Interviewer: The target is ribosome-recycling factor from Nocardioides: MINDILNEADDKMGKSVDATREDFATLRAGRITPTVFNKLTVEYYGTPTPIQQLATFTSPEPRVIVIAPFDASAMPNIEKAIRDSDLGVNPSNDGRVLRAVFPELTEERRKDYIKQAREKAEGGRVSVRQVRQKAKQNLEKLEKDGEIGKDDLTGAEKRLDGMTKKHTDAIDDLLKAKEAELLEV

The starting minibinder is: SVTVEELKERIEKAQQGFVEAMKEMKKLAEKADDEDSEDYLEEIKEEKENFGNFIDFMKRKIKKKEEEEQ

Here is the predicted structure of the unmutated complex.
């Protein structure tokens, strides 16, 4: 029964690390995603239409979005909508596609992303420690109920502490890598 | 005003361009590291949904035009 508790804890701690990795994926240093255009609409056949329904958006370079209208007749209205938006970009038009180049992150925004990354990492470490606490309670219950001895409890708690350190170290490593990415110009 | 034949031609051109764009995005996903690859795959999923909505819009436009021509 000790191994079942420890294996479950290890699995849950791993999921906490994975969730932290996913949280970090929302903090991208240079790559712009098409979601920046979510609020823009364009008149198409007399109907206000979401701009993303009228074109493909590809990101061949981190801060560049290439916009290829499904219907070439929509190009002028798409270009105007982007230019008139509060996105701060002036798309170039080669007759076939639009290219929107987004300015690099300001130092202020970069510092904000680093702050968010640190907060997400702390949340992940808290999650790992919560798994440890639950597993420890379950192990102590086994000893209290007489299902395991005191020496078995001590050994299991040492394994749990090592497992906890392994997973918090993994989160720390993820944070270091994300901070290095966010500081890259 | 636009004809039914013109709308059908626009759909055909859009389909060809969309297939090309999806091939490009797939290449980007294959070259990317694991983090970026997941982003490209989600973007492909969203692009397919958006293109489906475009096609549905165009089909409704064609149906309306066909009814007017009868």
């Amino acid at each position: 029964m000790i191994n079942d508790i420890l294996n479950e804890a290890d699995d849950k701690m791993g999921k906490s690390v994975d969730a932290t990795r996913e949280d970090f994926a929302t903090l991208r240093a240079g790559r712009i995603t098409p979601t920046v255009f979510n609020k823009l609409t364009v008149e198409y056949y007399g109907t206000p239409t979401p701009i993303q329904q009228l074109a493909t958006f590809t990101s061949p370079e981190p801060r560049v979005i290439v916009i290829a209208p499904f219907d070439a007749s929509a190009m002028p209205n798409i270009e105007k909508a982007i230019r008139d938006s509060d996105l701060g970009v002036n798309p170039s038009n080669d007759g076939r596609v639009l290219r929107a180049v987004f300015p690099e992150l300001t130092e202020e925004r970069r510092k904000d992303y680093i702050k968010q990354a640190r907060e997400k990492a702390e949340g992940g470490r808290v999650s790992v420690r919560q798994v440890r606490q639950k597993a420890k309670q379950n192990l102590e219950k086994l000893e209290k109920d007489g299902e395991i001895g005191k020496d078995d409890l001590t050994g299991a708690e040492k394994r749990l502490d090592g497992m906890t350190k392994k997973h918090t170290d993994a989160i720390d490593d993820l944070l270091k890598a994300k901070e290095a990415e966010l500081l890259e110009v | 005003s636009v004809t039914v034949e013109e709308l059908k031609e626009r759909i055909e051109k859009a389909q060809q361009g969309f297939v090309e764009a999806m091939k490009e995005m797939k290449k980007l996903a294959e070259k990317a590291d694991d983090e970026d690859s997941e982003d490209y795959l989600e973007e492909i999923k969203e692009e397919k949904e958006n293109f489906g909505n475009f096609i549905d819009f165009m089909k409704r436009k064609i149906k309306k035009k066909e009814e007017e021509e009868q």

Designer: All structures and binding effects here are computed, not measured.

Interviewer: What is the predicted consequence of changing the binder's alanine 14 to glycine and methionine 25 to alanine?

Designer: Essentially unaltered binding, so the starting design remains the template. Ala14 rests against the target's Phe70, which glycine only grazes, and position 25 is marginal with either side chain. Neither seems to contribute much here.

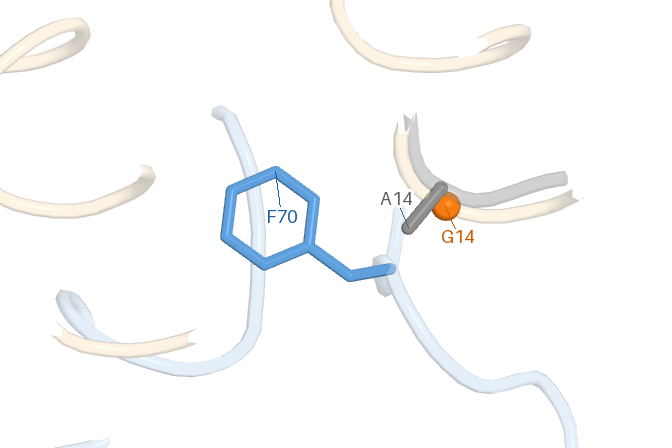
Alanine 14 to glycine beside the target's Phe70, with the old side chain gray, the new one orange and target residues blue. Only one of the repeated predictions is pictured each time, with dashes for its possible hydrogen bonds; the discussion ignores those that don't recur across predictions.

Interviewer: Is a design with leucine 28 to serine and phenylalanine 57 to tyrosine predicted to bind more strongly?

Designer: No, it appears far weaker, with no reliable bound pose. In the template, Leu28 meets the target's Pro60, and Phe57 lies against its Tyr44, Tyr45 and Thr47. Both substitutions add a hydroxyl at a hydrophobic contact, and either could be responsible.

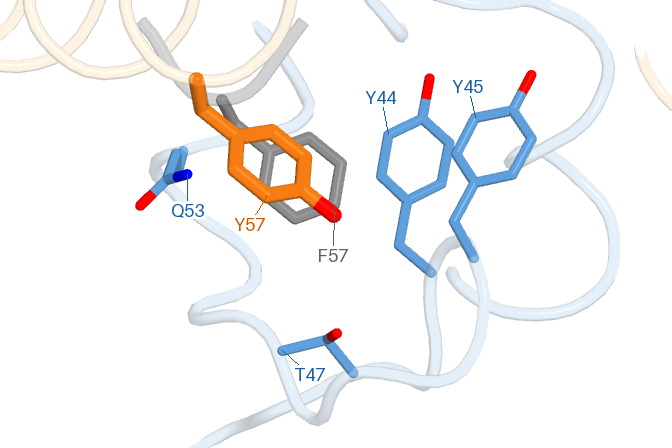
Phenylalanine 57 to tyrosine, overlaid on the template's pose near the target's Tyr44, Tyr45 and Thr47.

Interviewer: Do alanine 14 to leucine, leucine 28 to tyrosine, aspartate 39 to glycine and glutamate 43 to serine represent an improvement?

Designer: No, a large predicted regression, leaving the binder without a dependable placement. Asp39 and Glu43 both form salt bridges with the target's Arg31, which the replacements cannot do. The bulkier residues at 14 and 28 might also crowd its Phe70 and Pro60.

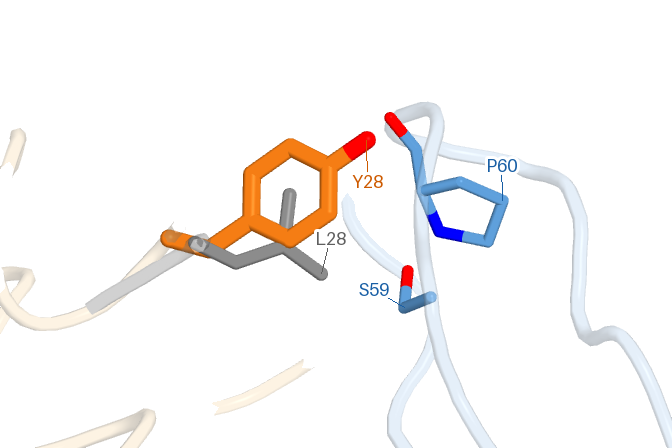
Leucine 28 to tyrosine, overlaid on the template's pose by the target's Ser59 and Pro60.

Interviewer: True or false: phenylalanine 18 to leucine with phenylalanine 54 to valine strengthens binding.

Designer: False; predicted binding gets much weaker, and no convincing pose emerges. Phe18 contacts the target's Thr56 and Phe70, while Phe54 nestles among its Tyr44, Gln53, Leu54 and Phe70. Shrinking both probably leaves this largely hydrophobic patch underfilled.

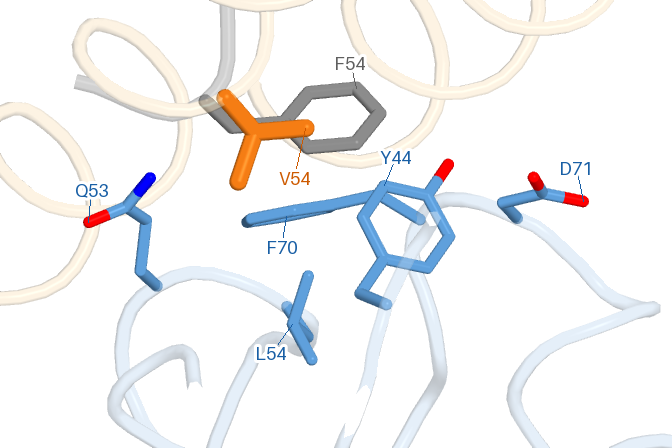
Phenylalanine 54 to valine, overlaid on the template's pose among the target's Tyr44, Gln53, Leu54 and Phe70.

Interviewer: Is alanine 14 to glycine with phenylalanine 54 to tryptophan worth pursuing?

Designer: Yes, it is predicted to bind better and becomes the template. Trp54 gives up the target's Leu54 but stays against its Tyr44, Gln53 and Phe70, adding a hydrogen bond to Tyr44. Unlike phenylalanine, tryptophan has a ring NH to donate. That is a plausible source of the gain, although Gly14, which hardly reaches the target, is not tested separately.

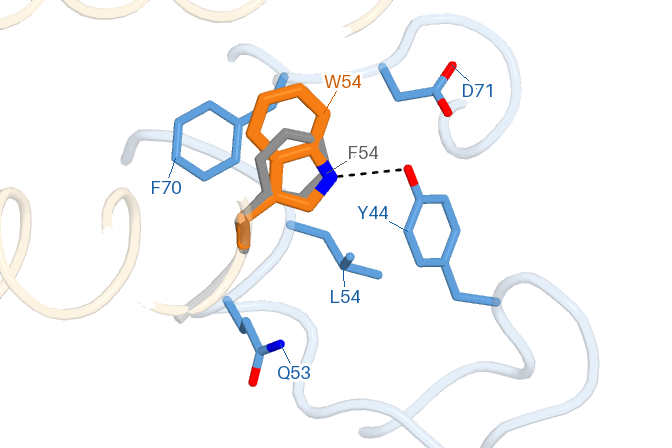
Phenylalanine 54 to tryptophan among the target's Tyr44, Gln53, Leu54 and Phe70.

Interviewer: Is binding better after glycine 14 to asparagine, alanine 21 to glutamine, tyrosine 40 to arginine and asparagine 53 to histidine, or not?

Designer: It is predicted to be far worse, with no trustworthy pose. Tyr40 lies against the target's Arg31 and hydrogen-bonds to its Ser59 backbone, so arginine would bring like charges together. Glutamine may also be too long where Ala21 meets the target's Thr56. The four effects cannot be separated.

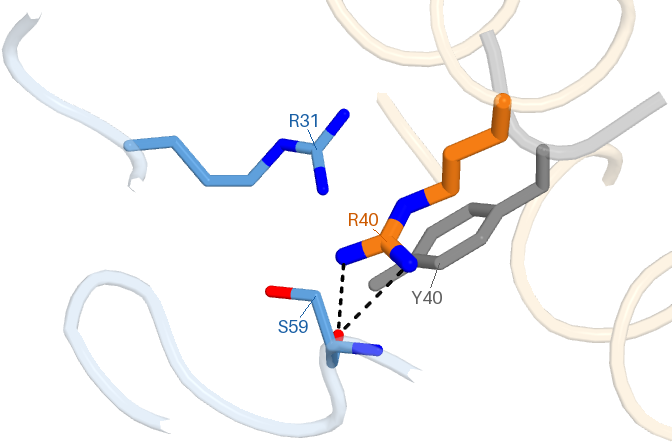
Tyrosine 40 to arginine near the target's Arg31 and Ser59.

Interviewer: Summarise the effect of glutamate 47 to asparagine with asparagine 53 to tyrosine.

Designer: Enhanced binding is predicted, and both enter the template. Asn47 preserves glutamate's contact with the target's Thr56 and hydrogen bond to its Phe57 backbone. Tyr53 meets the target's Gln53 as asparagine did, but offers a broad ring. Elsewhere, the binder's Glu43 gains hydrogen bonding to the target's Ser59, while Trp54 loses its contact with Gln53. The benefit may be partly indirect, and neither substitution can claim it alone.

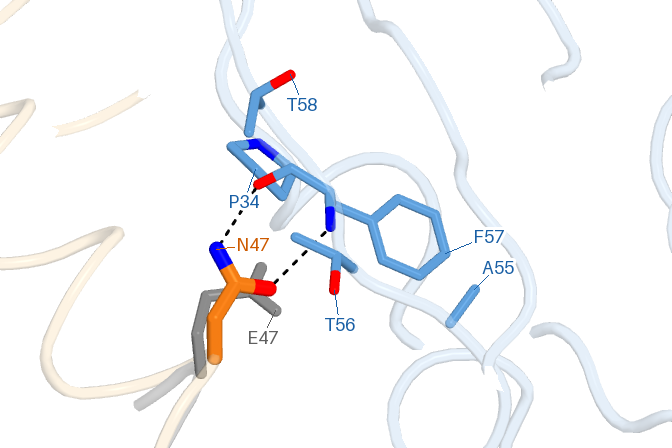
Glutamate 47 to asparagine beside the target's Ala55, Thr56 and Phe57.

Interviewer: Should phenylalanine 51 to alanine with phenylalanine 57 to leucine bind more strongly?

Designer: No, it appears to bind more weakly. Ala51 still touches the target's Phe70, though with much less side chain. Leu57 keeps the target's Tyr44 but loses Tyr45, as does the binder's Val2. This aromatic surface seems to prefer rings opposite it.

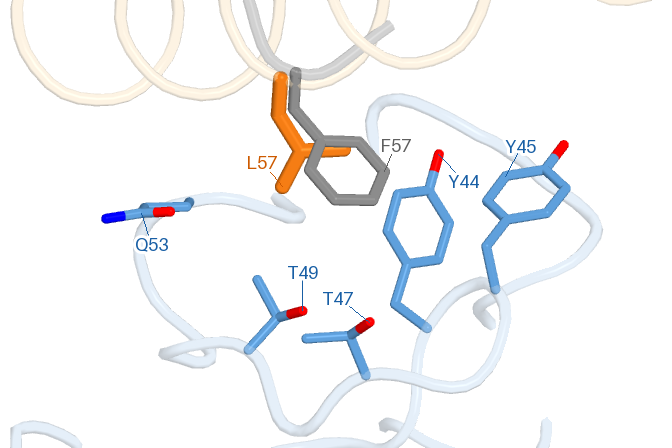
Phenylalanine 57 to leucine near the target's Tyr44 and Tyr45.

Interviewer: Are lysine 8 to arginine, arginine 10 to lysine, phenylalanine 18 to leucine and asparagine 50 to glycine an improvement?

Designer: Yes, a predicted improvement, and all four join the template. Where Arg10 hydrogen-bonds to the target's Tyr45, Lys10 settles against its Asp71 in a salt bridge, which may help. Position 8 has no lasting target contact either way. Otherwise contacts thin out: Leu18 leaves the target's Phe70, Gly50 only skims its Gln52 and Gln53, and the binder's Val2 and Leu7 lose their packing against Tyr45. So the contacts explain the gain only partly.

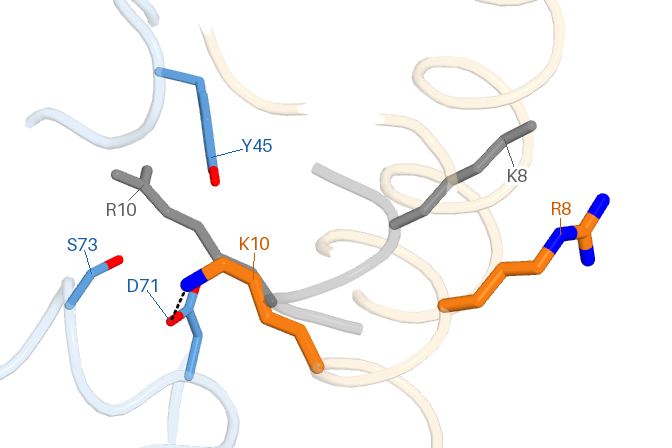
Arginine 10 to lysine and lysine 8 to arginine, with the target's Tyr45, Asp71 and Ser73.

Interviewer: True or false: glutamate 24 to alanine with glutamate 38 to leucine strengthens binding.

Designer: False; binding is predicted to fall sharply, with no credible pose. Neither glutamate touches the target consistently, so the contacts do not explain this. Removing negative charge might affect the binder's helices or its attraction to the target's arginines.

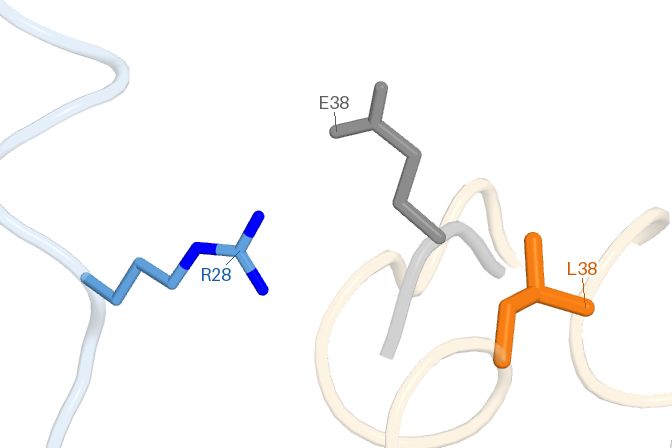
Glutamate 38 to leucine, overlaid on the template's pose with the target's Arg28.

Interviewer: Is tryptophan 54 to phenylalanine with lysine 59 to glutamine worth pursuing?

Designer: No, it is expected to bind far worse, and its placement is uncertain. Phenylalanine cannot make Trp54's hydrogen bond to the target's Tyr44. Yet the starting design has a pose with Phe54, so the newer template may depend more on tryptophan, or Lys59 may matter despite lacking a stable target contact.

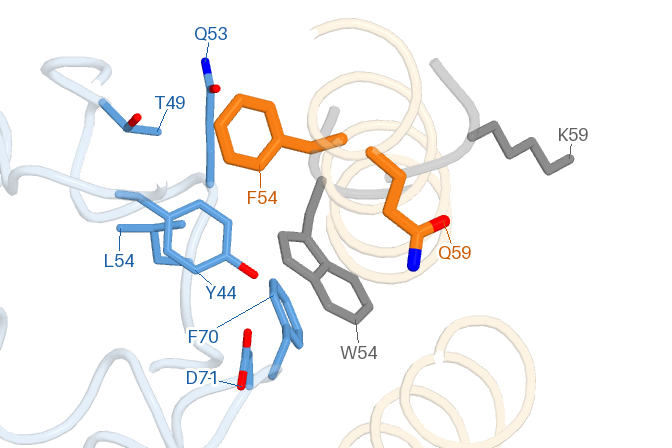
Tryptophan 54 to phenylalanine and lysine 59 to glutamine, overlaid on the template's pose with the target's Tyr44 and Phe70.

Interviewer: Is binding better after glutamate 20 to tyrosine, methionine 25 to glutamine, leucine 28 to valine and phenylalanine 57 to tyrosine?

Designer: No, much worse in the prediction, which finds no dependable pose. Glu20 only brushes the target's Arg96, but Met25 now lies against its Thr58, Leu28 against Pro60, and Phe57 against Tyr44 and Tyr45. More polar or shorter replacements may disturb that packing. As before, Tyr57 arrives with a change at 28, so neither can be singled out.

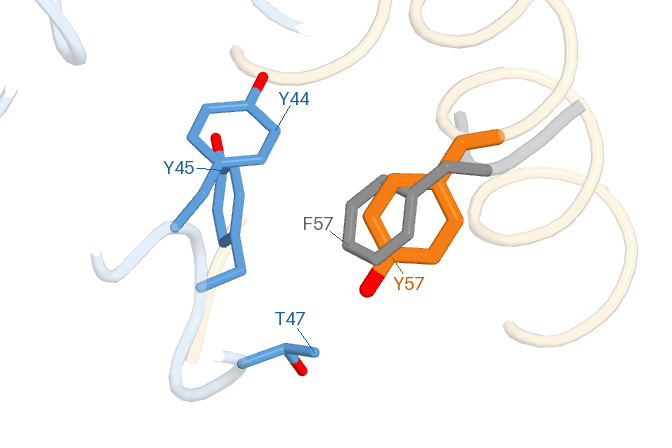
Phenylalanine 57 to tyrosine, overlaid on the template's pose by the target's Tyr44, Tyr45 and Thr47.

Interviewer: What follows from leucine 7 to lysine, leucine 18 to alanine, asparagine 47 to valine and phenylalanine 51 to leucine?

Designer: Greatly reduced predicted binding, without a reliable pose. Valine lacks the amide with which Asn47 can bond to the target's Phe57 backbone, and Leu51 removes a ring facing its Phe70. Leu7 and Leu18 scarcely touch the target, but may support the binder's own fold.

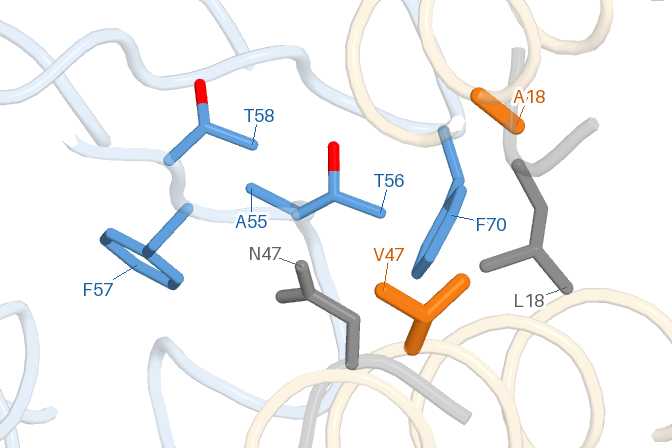
Asparagine 47 to valine and leucine 18 to alanine, with the target's Thr56, Phe57 and Phe70.

Interviewer: Is methionine 25 to leucine with tyrosine 40 to histidine predicted to bind more strongly?

Designer: No, it appears comparable, and the template stands. Leu25 retains methionine's contact with the target's Thr58. His40 only grazes its Arg31 and Ser59, losing tyrosine's backbone hydrogen bond, so that bond seems dispensable in this pairing.

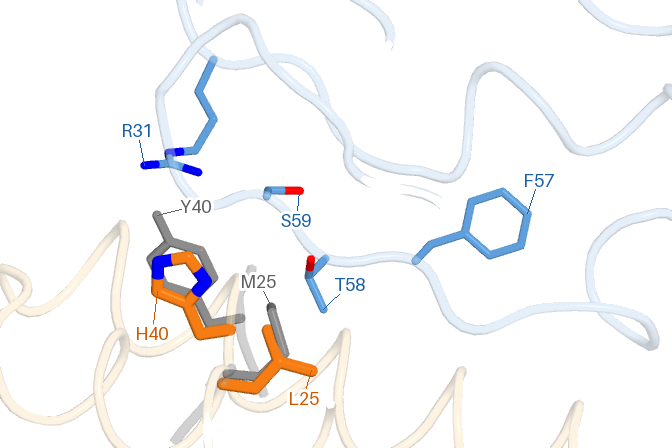
Tyrosine 40 to histidine and methionine 25 to leucine, near the target's Arg31, Thr58 and Ser59.

Interviewer: Does tyrosine 40 to serine with asparagine 47 to valine improve binding?

Designer: No, a predicted regression. Ser40 keeps none of tyrosine's steady contacts. Val47 still meets the target's Thr56 but loses the hydrogen bond to its Phe57 backbone, and the binder's Glu43 loses a bond to the target's Ser59. Together, these losses probably loosen the polar attachment along this stretch.

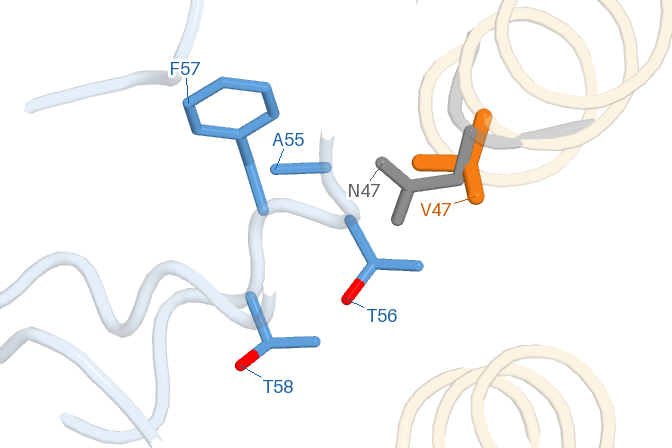
Asparagine 47 to valine beside the target's Thr56 and Phe57.

Interviewer: True or false: glutamate 35 to tyrosine with tyrosine 40 to histidine strengthens binding.

Designer: False; predicted binding is far weaker, with no convincing pose. Glu35 rests on the target's Ala25, near Arg28, where a bulky neutral ring may fit poorly. His40 is tolerated alongside Leu25, so suspicion falls on Tyr35 or the combination.

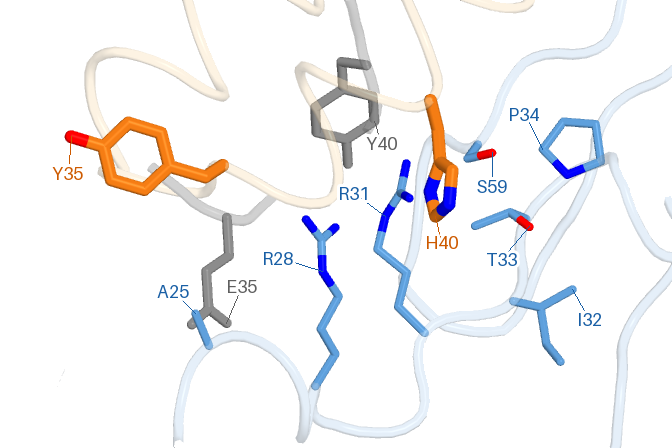
Tyrosine 40 to histidine and glutamate 35 to tyrosine, overlaid on the template's pose near the target's Ala25, Arg28, Arg31 and Ser59.

Interviewer: Which design is best overall?

Designer: The template carrying Arg8, Lys10, Gly14, Leu18, Asn47, Gly50, Tyr53 and Trp54. It is predicted to bind far better than the start, with a confidently modelled interface: SVTVEELREKIEKGQQGLVEAMKEMKKLAEKADDEDSEDYLEEIKENKEGFGYWIDFMKRKIKKKEEEEQ

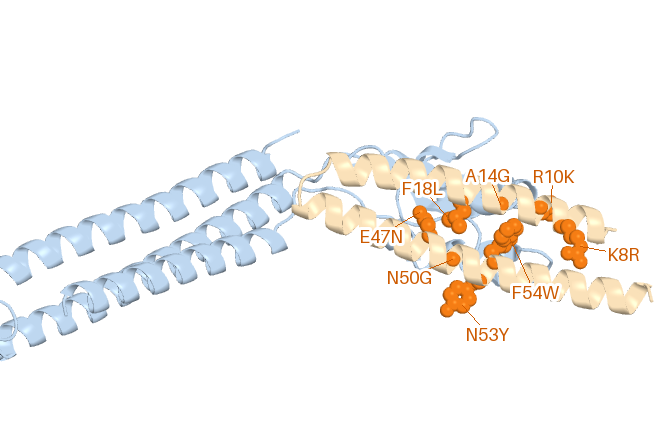
The final complex, with the target pale blue, the binder pale orange and side chains differing from the start as orange spheres.

Interviewer: What does this target want from a binder?

Designer: The predictions favor an aromatic face on the second helix: Phe51, Trp54 and Phe57 against the target's Tyr44, Tyr45 and Phe70, with Trp54 hydrogen-bonding to Tyr44, and Tyr53 against the target's Gln53. They favor a hydrogen-bonding side chain at 47 for the target's Phe57 backbone, a ring at 40, and acids at 39 and 43, where Asp39 pairs with the target's Arg28 and Arg31 and Glu43 bonds to its Ser59.

On the first helix, they favor Lys10 opposite the target's Asp71, small residues at 14 and 21, methionine or leucine at 25, and Leu28 against its Pro60.

They argue against shrinking the second helix's aromatics, placing positive charge beside the target's Arg31, or stripping the binder's acids, even those without direct contacts. Since every design combines substitutions, these preferences for individual positions remain inferences.